# Questions about a small binder and its HEAT repeat target

The target is a HEAT repeat protein from Chitinophaga, possibly one domain of it.

Target sequence: MKTELYHALKGINAENLSEENKEELLRFFVVAEDHTIRNQIAFILSDVKYNRAIPFIIEKINDKKLAHHNGSLVYALENLDVKDSFIEVVNMVCEMEYEPRYQAYEILRKYAPEISEEVREKALAILEVRRILLEITATDKGPDSALDFVEHSIELIKGQQNEGTFI

Starting binder sequence: MSYRVEVEEEEDEDDPDRTVYYLYVIDDDDDDEYVGRISVTSSDPRKAFKFALLAKEMLEDGDDPEFVVEFIERRFPKDVER

Computed backbone of the complex, before any changes:
Amino acid sequence: MKTELYHALKGINAENLSEENKEELLRFFVVAEDHTIRNQIAFILSDVKYNRAIPFIIEKINDKKLAHHNGSLVYALENLDVKDSFIEVVNMVCEMEYEPRYQAYEILRKYAPEISEEVREKALAILEVRRILLEITATDKGPDSALDFVEHSIELIKGQQNEGTFI
Amino acid sequence: MSYRVEVEEEEDEDDPDRTVYYLYVIDDDDDDEYVGRISVTSSDPRKAFKFALLAKEMLEDGDDPEFVVEFIERRFPKDVER
């Protein structure tokens, strides 16, 4: 079954997908019950830069019923223009485990120069609240911790790069 | 059966200034040996984390380590070598 899925997905040539094909893949993404199939469709939609997929991918990232099966979806945002979802990506940095958090932070790095002052102020407010919470509640506060990522995100958005720390 | 995935950063054998990554699938009941290994050809840690996360998700879904390794190698041939 998954071997057959692999062959079917490999046969989908991203370079030759029509807009109708992309929209059909998006419909399959939304209704897919198999986690691997859903995630692989998202990677294809990312590879073809089908930006219509962004809100649907983010919805699955935020779906608590998909916990432990949706972290790779943050990596599916890699080739998509997520500038208008910057706040949603800030929330991913605040909420997700290390591997998806790493990618969410890299997306912030990419789009931080392009966001409006309004979005910047909102992002900083969210991050400052999260920083205070983590300073009180987190047991791990060292390098690569959730607190460390939140602090790096604050400095990034204020126009500073955290010296000597890189994820 | 319970598995974990560990990411190991190493120097490229042919270019010591270049970083490469290996992903090890380890049986939690037998830490002495890995049961699967994925060789990431990209020096970009995001590729390694993407594939590690995908492997973890597939193992959580109940796929066996041999299938997980083979699936990722065949799916991402530009970034993973056999």

Both the complexes and the binding outcomes described here are computed from models of binder and target together; none has been measured.

## Helix 1 and the loop that follows it

I'd be much obliged if you could tell me whether R46N/F49I/F67Q improves the affinity of this binder for the target.

No, predicted affinity is steady, and the starting design remains the current lead. In helix 1, binder Arg46 lies against the target's Tyr102 and Glu106, while Asn46 only grazes Tyr102. Phe49, also in helix 1, covers target Tyr75, Tyr98, Glu99 and Tyr102; the smaller Ile49 keeps only Tyr102. In helix 2, residue 67 trades a slight contact with target Thr3 for one with Tyr6. Elsewhere, binder Asp61 gains a hydrogen bond to target Asn39, Asp63 settles against Thr36 and Arg74 against Lys10. These gains may offset the lost packing.

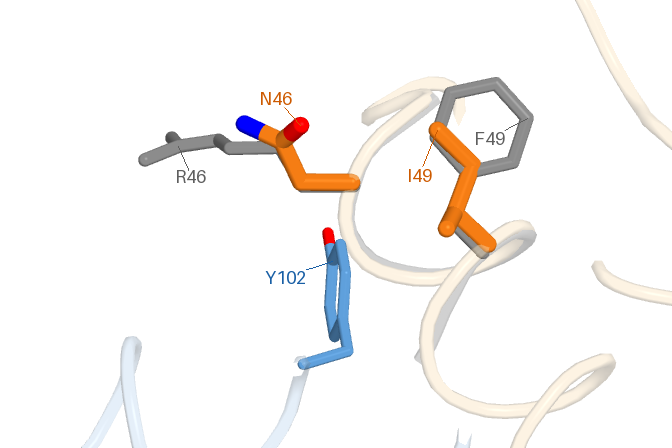
Close-up of R46N and F49I beside target Tyr102, with the old binder laid onto the new pose; the old side chains are gray, the new ones orange and the target's residues blue. Throughout, dashed lines are the polar contacts of just the one model drawn; a bond that most other predictions lack is treated as absent in the text.

If R46M/E60Q/D63F were made, would you call the result a stronger or weaker binder?

Much weaker, by prediction, so the starting design stays the current lead. The binder shifts on the target. Met46 now rests on target Lys122 instead of Tyr102 and Glu106. Glu60, near the end of helix 1, leans on target His69, but Gln60 finds no steady partner. In the loop, Asp63 forms a salt bridge with target Lys2, whereas Phe63 sits against Ile136 and Thr137. Each mutation removes a charge, and losing the pairing with Lys2 may contribute, though the three changes cannot be separated.

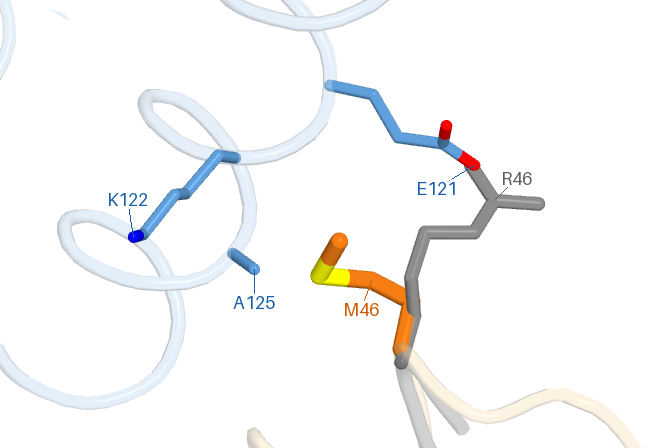
Close-up of R46M near target Glu121, Lys122 and Ala125, with the old binder laid onto the new pose.

Is the F49Q/L53N/E60R mutant predicted to bind the target more strongly?

Yes, it appears to bind more strongly, and it becomes the current lead. All three mutations are in helix 1. Gln49 keeps only Tyr102 from the aromatic group that Phe49 covers. Leu53 spans target Gly71, Ser72, Tyr75, Glu99 and Pro100, while Asn53 keeps Glu99 alone. Arg60 replaces Glu60's contact with His69 by a salt bridge to target Glu97, a sensible match of opposite charges that may help. The pose shifts too: Arg46's backbone now hydrogen-bonds to Tyr102, Asp61 bonds to Asn39 and Asp63 to Tyr6, while Lys56 loses its salt bridge with Glu99 and Phe71 its contact with Gln40. No single mutation can claim the gain.

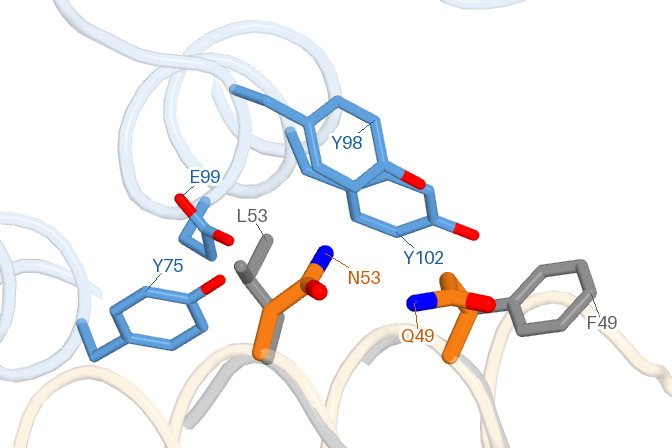
Close-up of F49Q and L53N with target Tyr75, Tyr98, Glu99 and Tyr102, the old binder laid onto the new pose.

## Helix 1 over Gly71 and Glu99, and the start of helix 2

What consequence does I26Y/N53L/D61S/F67D have for the binding of the binder to the target?

None that the prediction can see; binding is about the same and the current lead stays. Residue 26, in strand 2, has no steady target contact as Ile or Tyr. Leu53 reaches target Tyr98, Glu99 and Tyr102, where Asn53 has only Glu99, and nearby Gln49 gains a hydrogen bond to Tyr98. Asp61 lies against His35 and His69 and hydrogen-bonds to Asn39 and His69; Ser61 keeps just the bond to Asn39. In helix 2, Phe67 rests on Tyr6, Lys10 and Gln40, while Asp67 hydrogen-bonds to Tyr6 and pairs with Lys10. That new charge pairing may balance what Ser61 gives up.

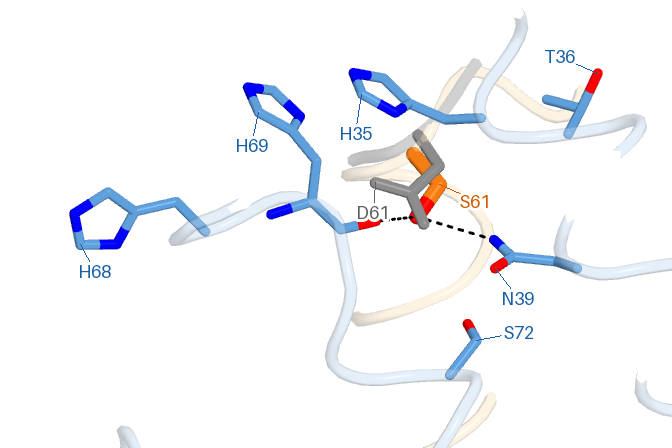
Close-up of D61S with target His35, Thr36, Asn39, His68, His69 and Ser72.

Categorise N53L/E57H/R60K: affinity-enhancing, affinity-reducing, or affinity-neutral.

Affinity-neutral, by prediction, so the current lead is kept. Leu53 again spreads over target Tyr98, Glu99 and Tyr102, and Gln49 again bonds to Tyr98. Glu57, in helix 1, hydrogen-bonds to the backbone of target Gly71 but sits close to the like-charged Glu99. His57 keeps the Gly71 bond, adds one to Ser72 and touches His69. Lys60 forms salt bridges with Glu97 and Glu99, where Arg60 has only Glu97. Since Lys keeps Arg's positive charge, this swap is plausibly a mild one.

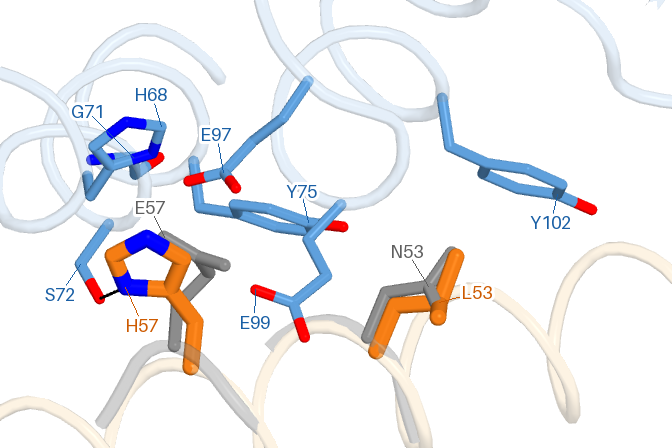
Close-up of N53L and E57H with target His68, Gly71, Ser72, Tyr75, Glu97, Glu99 and Tyr102.

If you have time, could you check for me whether L54K/R75I/F76Y gives the target a stronger partner than the current lead?

No, the model expects a much weaker one, and the current lead stands. Leu54, in helix 1, lies against target Tyr75; Lys54 instead hydrogen-bonds to Ser72 and leans on Glu99. Arg75, in helix 2, covers target Phe43 and forms a salt bridge with Asp47, while Ile75 moves to Tyr75. Residue 76, in the loop after helix 2, goes from a faint contact with Glu78 to none. The pose shifts, and both Arg46's backbone bond to Tyr102 and Gln49's contact there disappear. Uncharged Ile cannot pair with Asp47, which may be part of the cost.

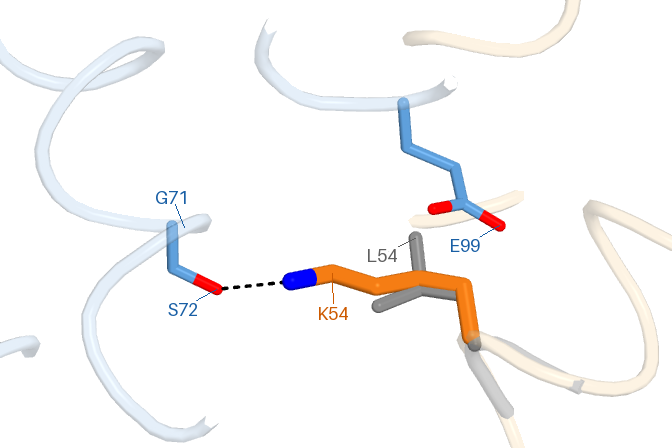
Close-up of L54K with target Gly71, Ser72 and Glu99, the old binder laid onto the new pose.

## Helix 2 against Phe43 and Asp47

I'd be much obliged if you could tell me whether F67M/R75N/F76H improves the affinity of this binder for the target.

No, predicted affinity drops, and the current lead is unchanged. Met67 rests on target Lys2 rather than on Tyr6, Lys10 and Gln40. Asn75 has only faint contact with Tyr6 and Gln40, having lost both Phe43 and the salt bridge with Asp47. His76 does better locally, with a hydrogen bond to Gln40 and contact with Phe43. As the pose shifts, Arg46 gives up its backbone bond to Tyr102 but pairs with Glu78, taking over from Lys50. Asn carries no charge to offer Asp47, a likely weakness, though the mutations came together.

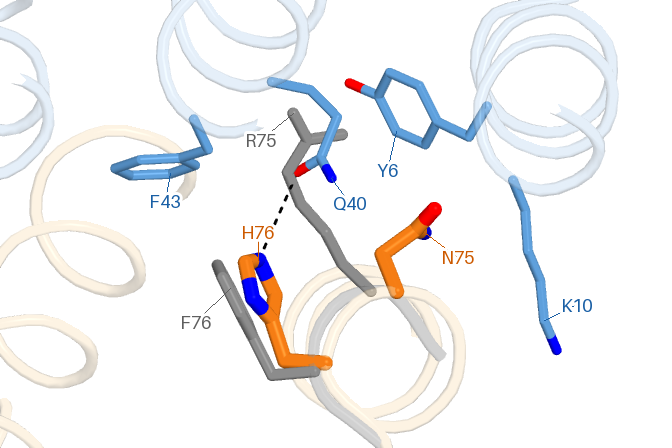
Close-up of R75N and F76H with target Tyr6, Lys10, Gln40 and Phe43, the old binder laid onto the new pose.

If E57L/D63F/R75Y were made, would you call the result a stronger or weaker binder?

Much weaker, by prediction; the current lead holds its place. Yet the new side chains are well occupied. Leu57 covers target Gly71, Ser72, Tyr75, Glu99 and Pro100. Phe63 lies on Tyr6, Thr36, Asn39 and Gln40, where Asp63 hydrogen-bonds to Tyr6 and touches Thr36. Tyr75 stays against Phe43 and Asp47 and bonds to Ser46 and Asn79, but the salt bridge with Asp47 is gone. Asp61 also loses its bond to His69. These losses look too modest to explain so large a drop.

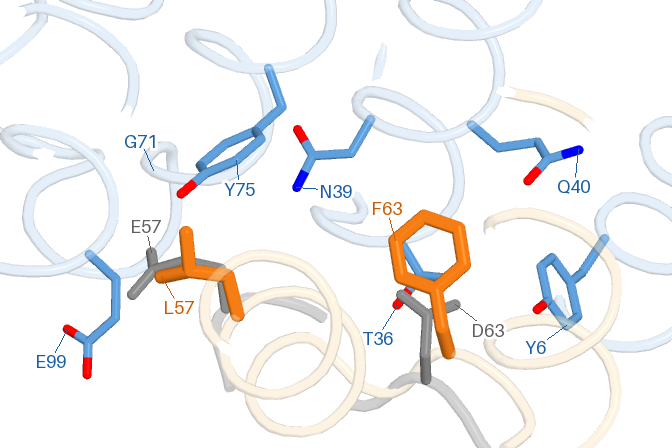
Close-up of E57L and D63F with target Tyr6, Thr36, Asn39, Gln40, Gly71, Tyr75 and Glu99.

## Both helices at once

Is the R46I/E57Y/D61I/F71Y mutant predicted to bind the target more strongly?

No, it appears to bind more weakly, so the current lead remains. The binder adopts a different pose. Arg46's backbone bond to target Tyr102 is lost, and Ile46 has no steady contact. Tyr57 reaches Gly71, Glu97, Glu99 and Pro100, with a hydrogen bond to Glu97. Ile61 sits on His69, Gly71 and Ser72, and Tyr71, in helix 2, keeps Phe43 while adding Tyr75 and a bond to Glu78. One plausible cost is that Ile61's side chain cannot replace Asp61's hydrogen bonds to Asn39 and His69.

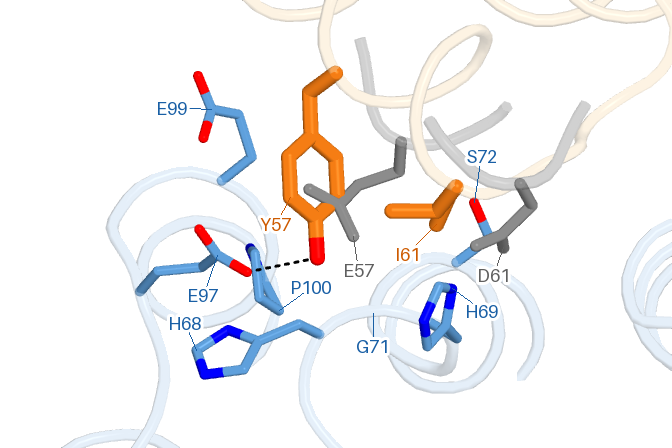
Close-up of E57Y and D61I with target His68, His69, Gly71, Ser72, Glu97, Glu99 and Pro100.

What consequence does K50R/L54K/D63Y/F71Y have for the binding of the binder to the target?

Binding becomes much weaker, the model predicts, and the current lead stays. In that lead, Lys50 pairs with target Glu78 and touches Tyr102, Leu54 rests on Tyr75, Asp63 bonds to Tyr6 and Phe71 meets Phe43. For the mutant, the modelling settles on no reliable placement, so its new contacts cannot be read. Putting a charged Lys54 where Leu54 meets an aromatic ring may hurt, but the mutations cannot be told apart.

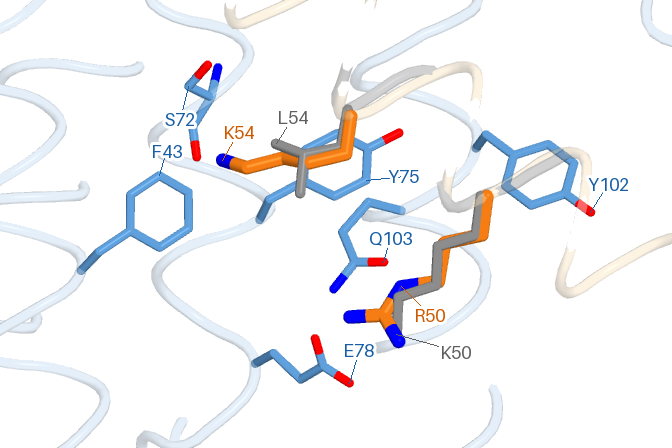
Close-up of K50R and L54K with target Phe43, Ser72, Tyr75, Glu78, Tyr102 and Gln103, the mutant laid onto the earlier design's pose.

Categorise N53L/L54M/F71L/F76Y: affinity-enhancing, affinity-reducing, or affinity-neutral.

Strongly affinity-reducing, by prediction, which leaves the current lead in place. Leu53 covers target Gly71, Tyr75, Glu99 and Pro100. Met54 moves from Tyr75 to Phe43, while Lys50 takes up contact with both. Leu71 leaves Phe43 for Tyr6, to which its backbone also hydrogen-bonds, and Tyr76 makes only slight contact with Phe43. Lys56 gains a salt bridge with Glu99, but Arg46's backbone bond to Tyr102 goes as the pose shifts. Losing the aromatic pairing of Phe71 with Phe43 may matter.

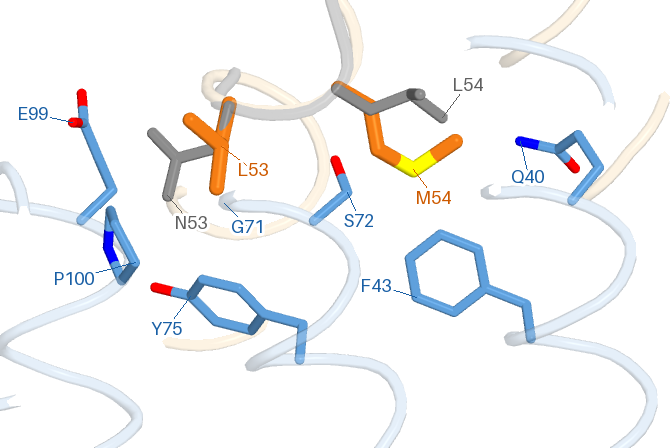
Close-up of N53L and L54M with target Gln40, Phe43, Gly71, Ser72, Tyr75, Glu99 and Pro100, the old binder laid onto the new pose.

If you have time, could you check for me whether E57Q/D61M/F71W/F76P gives the target a stronger partner than the current lead?

No, a much weaker one is predicted, and the current lead is retained. Before the change, Glu57 bonds to the backbone of target Gly71, Asp61 holds Asn39 and His69, Phe71 lies on Phe43 and Phe76 only skims Glu78. The mutant has no trustworthy modelled pose, so the fate of these contacts is unknown. Met61 cannot supply Asp61's hydrogen bonds from its side chain, which may be one factor among the four.

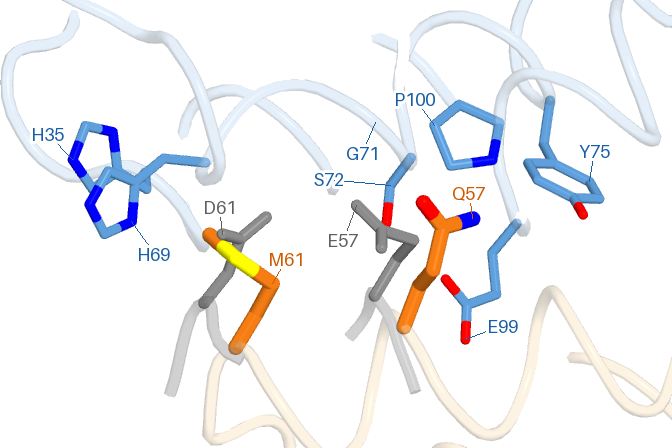
Close-up of E57Q and D61M with target His35, His69, Gly71, Ser72, Tyr75, Glu99 and Pro100.

## Glu57 to Phe67, and back to Arg75

I'd be much obliged if you could tell me whether T19V/E57F/F67D improves the affinity of this binder for the target.

No, predicted affinity is steady, and the current lead does not change. Residue 19, in strand 2, has no steady target contact either way. Phe57 gives up Glu57's bond to the backbone of Gly71 but spreads over target His68, His69, Gly71, Glu97, Glu99 and Pro100. Asp67 exchanges Phe67's packing for a salt bridge with Lys10. Lys56 also pairs with Glu99, and Arg60 bonds to the backbone of His68. Removing Glu57's negative charge from beside Glu99 may help pay for the lost bond.

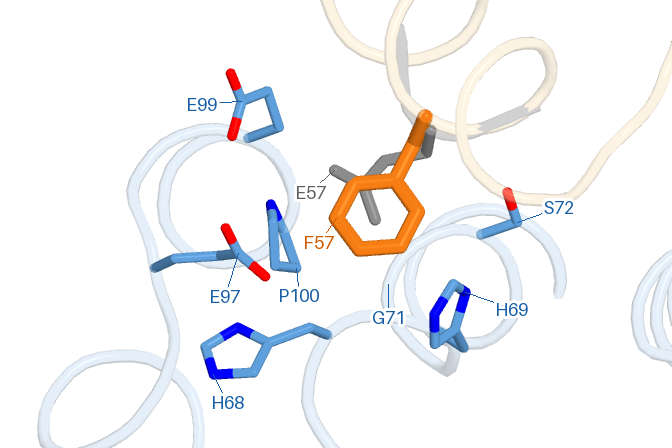
Close-up of E57F with target His68, His69, Gly71, Ser72, Glu97, Glu99 and Pro100.

If R46N/M58K/D61G/F67E were made, would you call the result a stronger or weaker binder?

Neither; it is predicted to be comparable to before, and the current lead stays. Asn46 keeps the backbone bond to target Tyr102 and adds one from its side chain. Residue 58, in helix 1, touches the target only lightly as Met or Lys. Gly61 retains slight contacts around Asn39 and His69 but loses Asp61's hydrogen bonds. Glu67 stays on Tyr6 and pairs with Lys10, and Lys56 pairs with Glu99. The added charge pairs may make up for the bare Gly61.

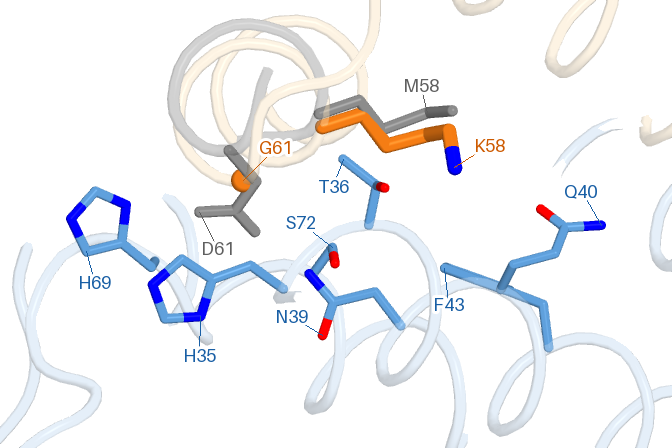
Close-up of M58K and D61G with target His35, Thr36, Asn39, Gln40, Phe43, His69 and Ser72.

Is the E10V/M58E/D63L/F67D mutant predicted to bind the target more strongly?

Yes, it appears to bind more strongly, and it becomes the current lead. Residue 10, in strand 1, has no steady target contact before or after. Glu58 hydrogen-bonds to target Asn39 and Ser72, where Met58 makes only slight contact. Leu63 stays against Tyr6 but drops Asp63's hydrogen bond and its touch on Thr36. Asp67 keeps Tyr6 and lets go of Lys10 and Gln40. Nearby, Lys50 meets Tyr75, and Leu54 adds Phe43 and Ser72. Glu58's new hydrogen bonds are a reasonable source of the gain, but no mutant isolates them.

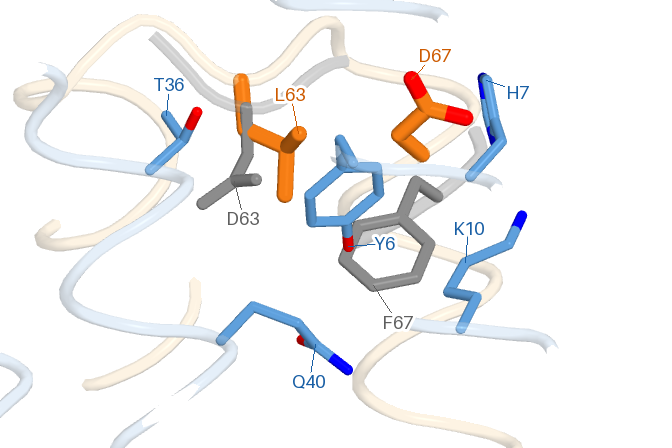
Close-up of D63L and F67D with target Tyr6, His7, Lys10, Thr36 and Gln40.

What consequence does S42T/F51M/R75K have for the binding of the binder to the target?

Binding becomes much weaker, according to the prediction, and the current lead is not replaced. Residue 42, in a loop, and residue 51, in helix 1, have no steady target contact before or after. Lys75 keeps Arg75's place against target Phe43 and its salt bridge with Asp47. The contacts therefore do not explain the drop.

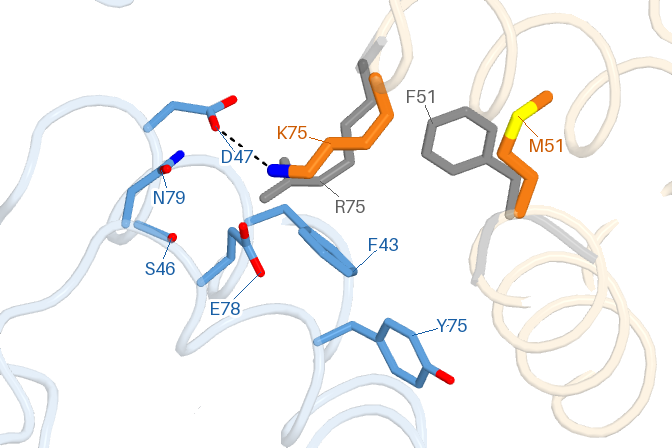
Close-up of F51M and R75K with target Phe43, Ser46, Asp47, Tyr75, Glu78 and Asn79.

The best design overall is thus the E10V/M58E/D63L/F67D mutant, which also carries F49Q/L53N/E60R. It is predicted to bind far more strongly than the starting design.

Final binder sequence: MSYRVEVEEVEDEDDPDRTVYYLYVIDDDDDDEYVGRISVTSSDPRKAQKFANLAKEELRDGLDPEDVVEFIERRFPKDVER

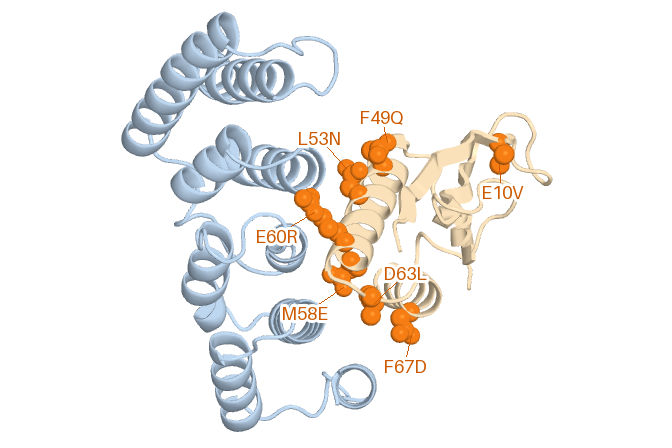
The whole final complex, with the target pale blue, the binder pale orange and the side chains that differ from the start shown as orange spheres.

## What this target wants from a binder

Which positions carry the interface? The predictions favor helix 1 from residue 46 to 61, with support from helix 2 at residues 67 to 75.

What should each offer? Near target Glu97, position 60 favors a positive charge, Arg or Lys. Position 58 favors Glu, which can bond to Asn39 and Ser72. Position 54 favors Leu against Tyr75, and position 71 favors Phe against Phe43. Position 75 favors Arg, beside Phe43 and Asp47; even Lys appears only in a much weaker mutant. At 67, near Tyr6 and Lys10, Phe, Asp and Glu all look acceptable.

Where is there freedom? Position 53 accepts Asn or Leu, and 46 accepts Arg or Asn. Position 61 tolerates Asp, Ser or Gly, and 57 tolerates Glu, His or Phe.

What is best avoided? The predictions count against Lys or Met at 54, Ile or Met at 61, and Phe or Tyr at 63, where Leu features in the best design. Replacing Phe76 also accompanies weaker binding every time, although it makes little contact. All these changes came in company, so each is a leaning, not a proven rule.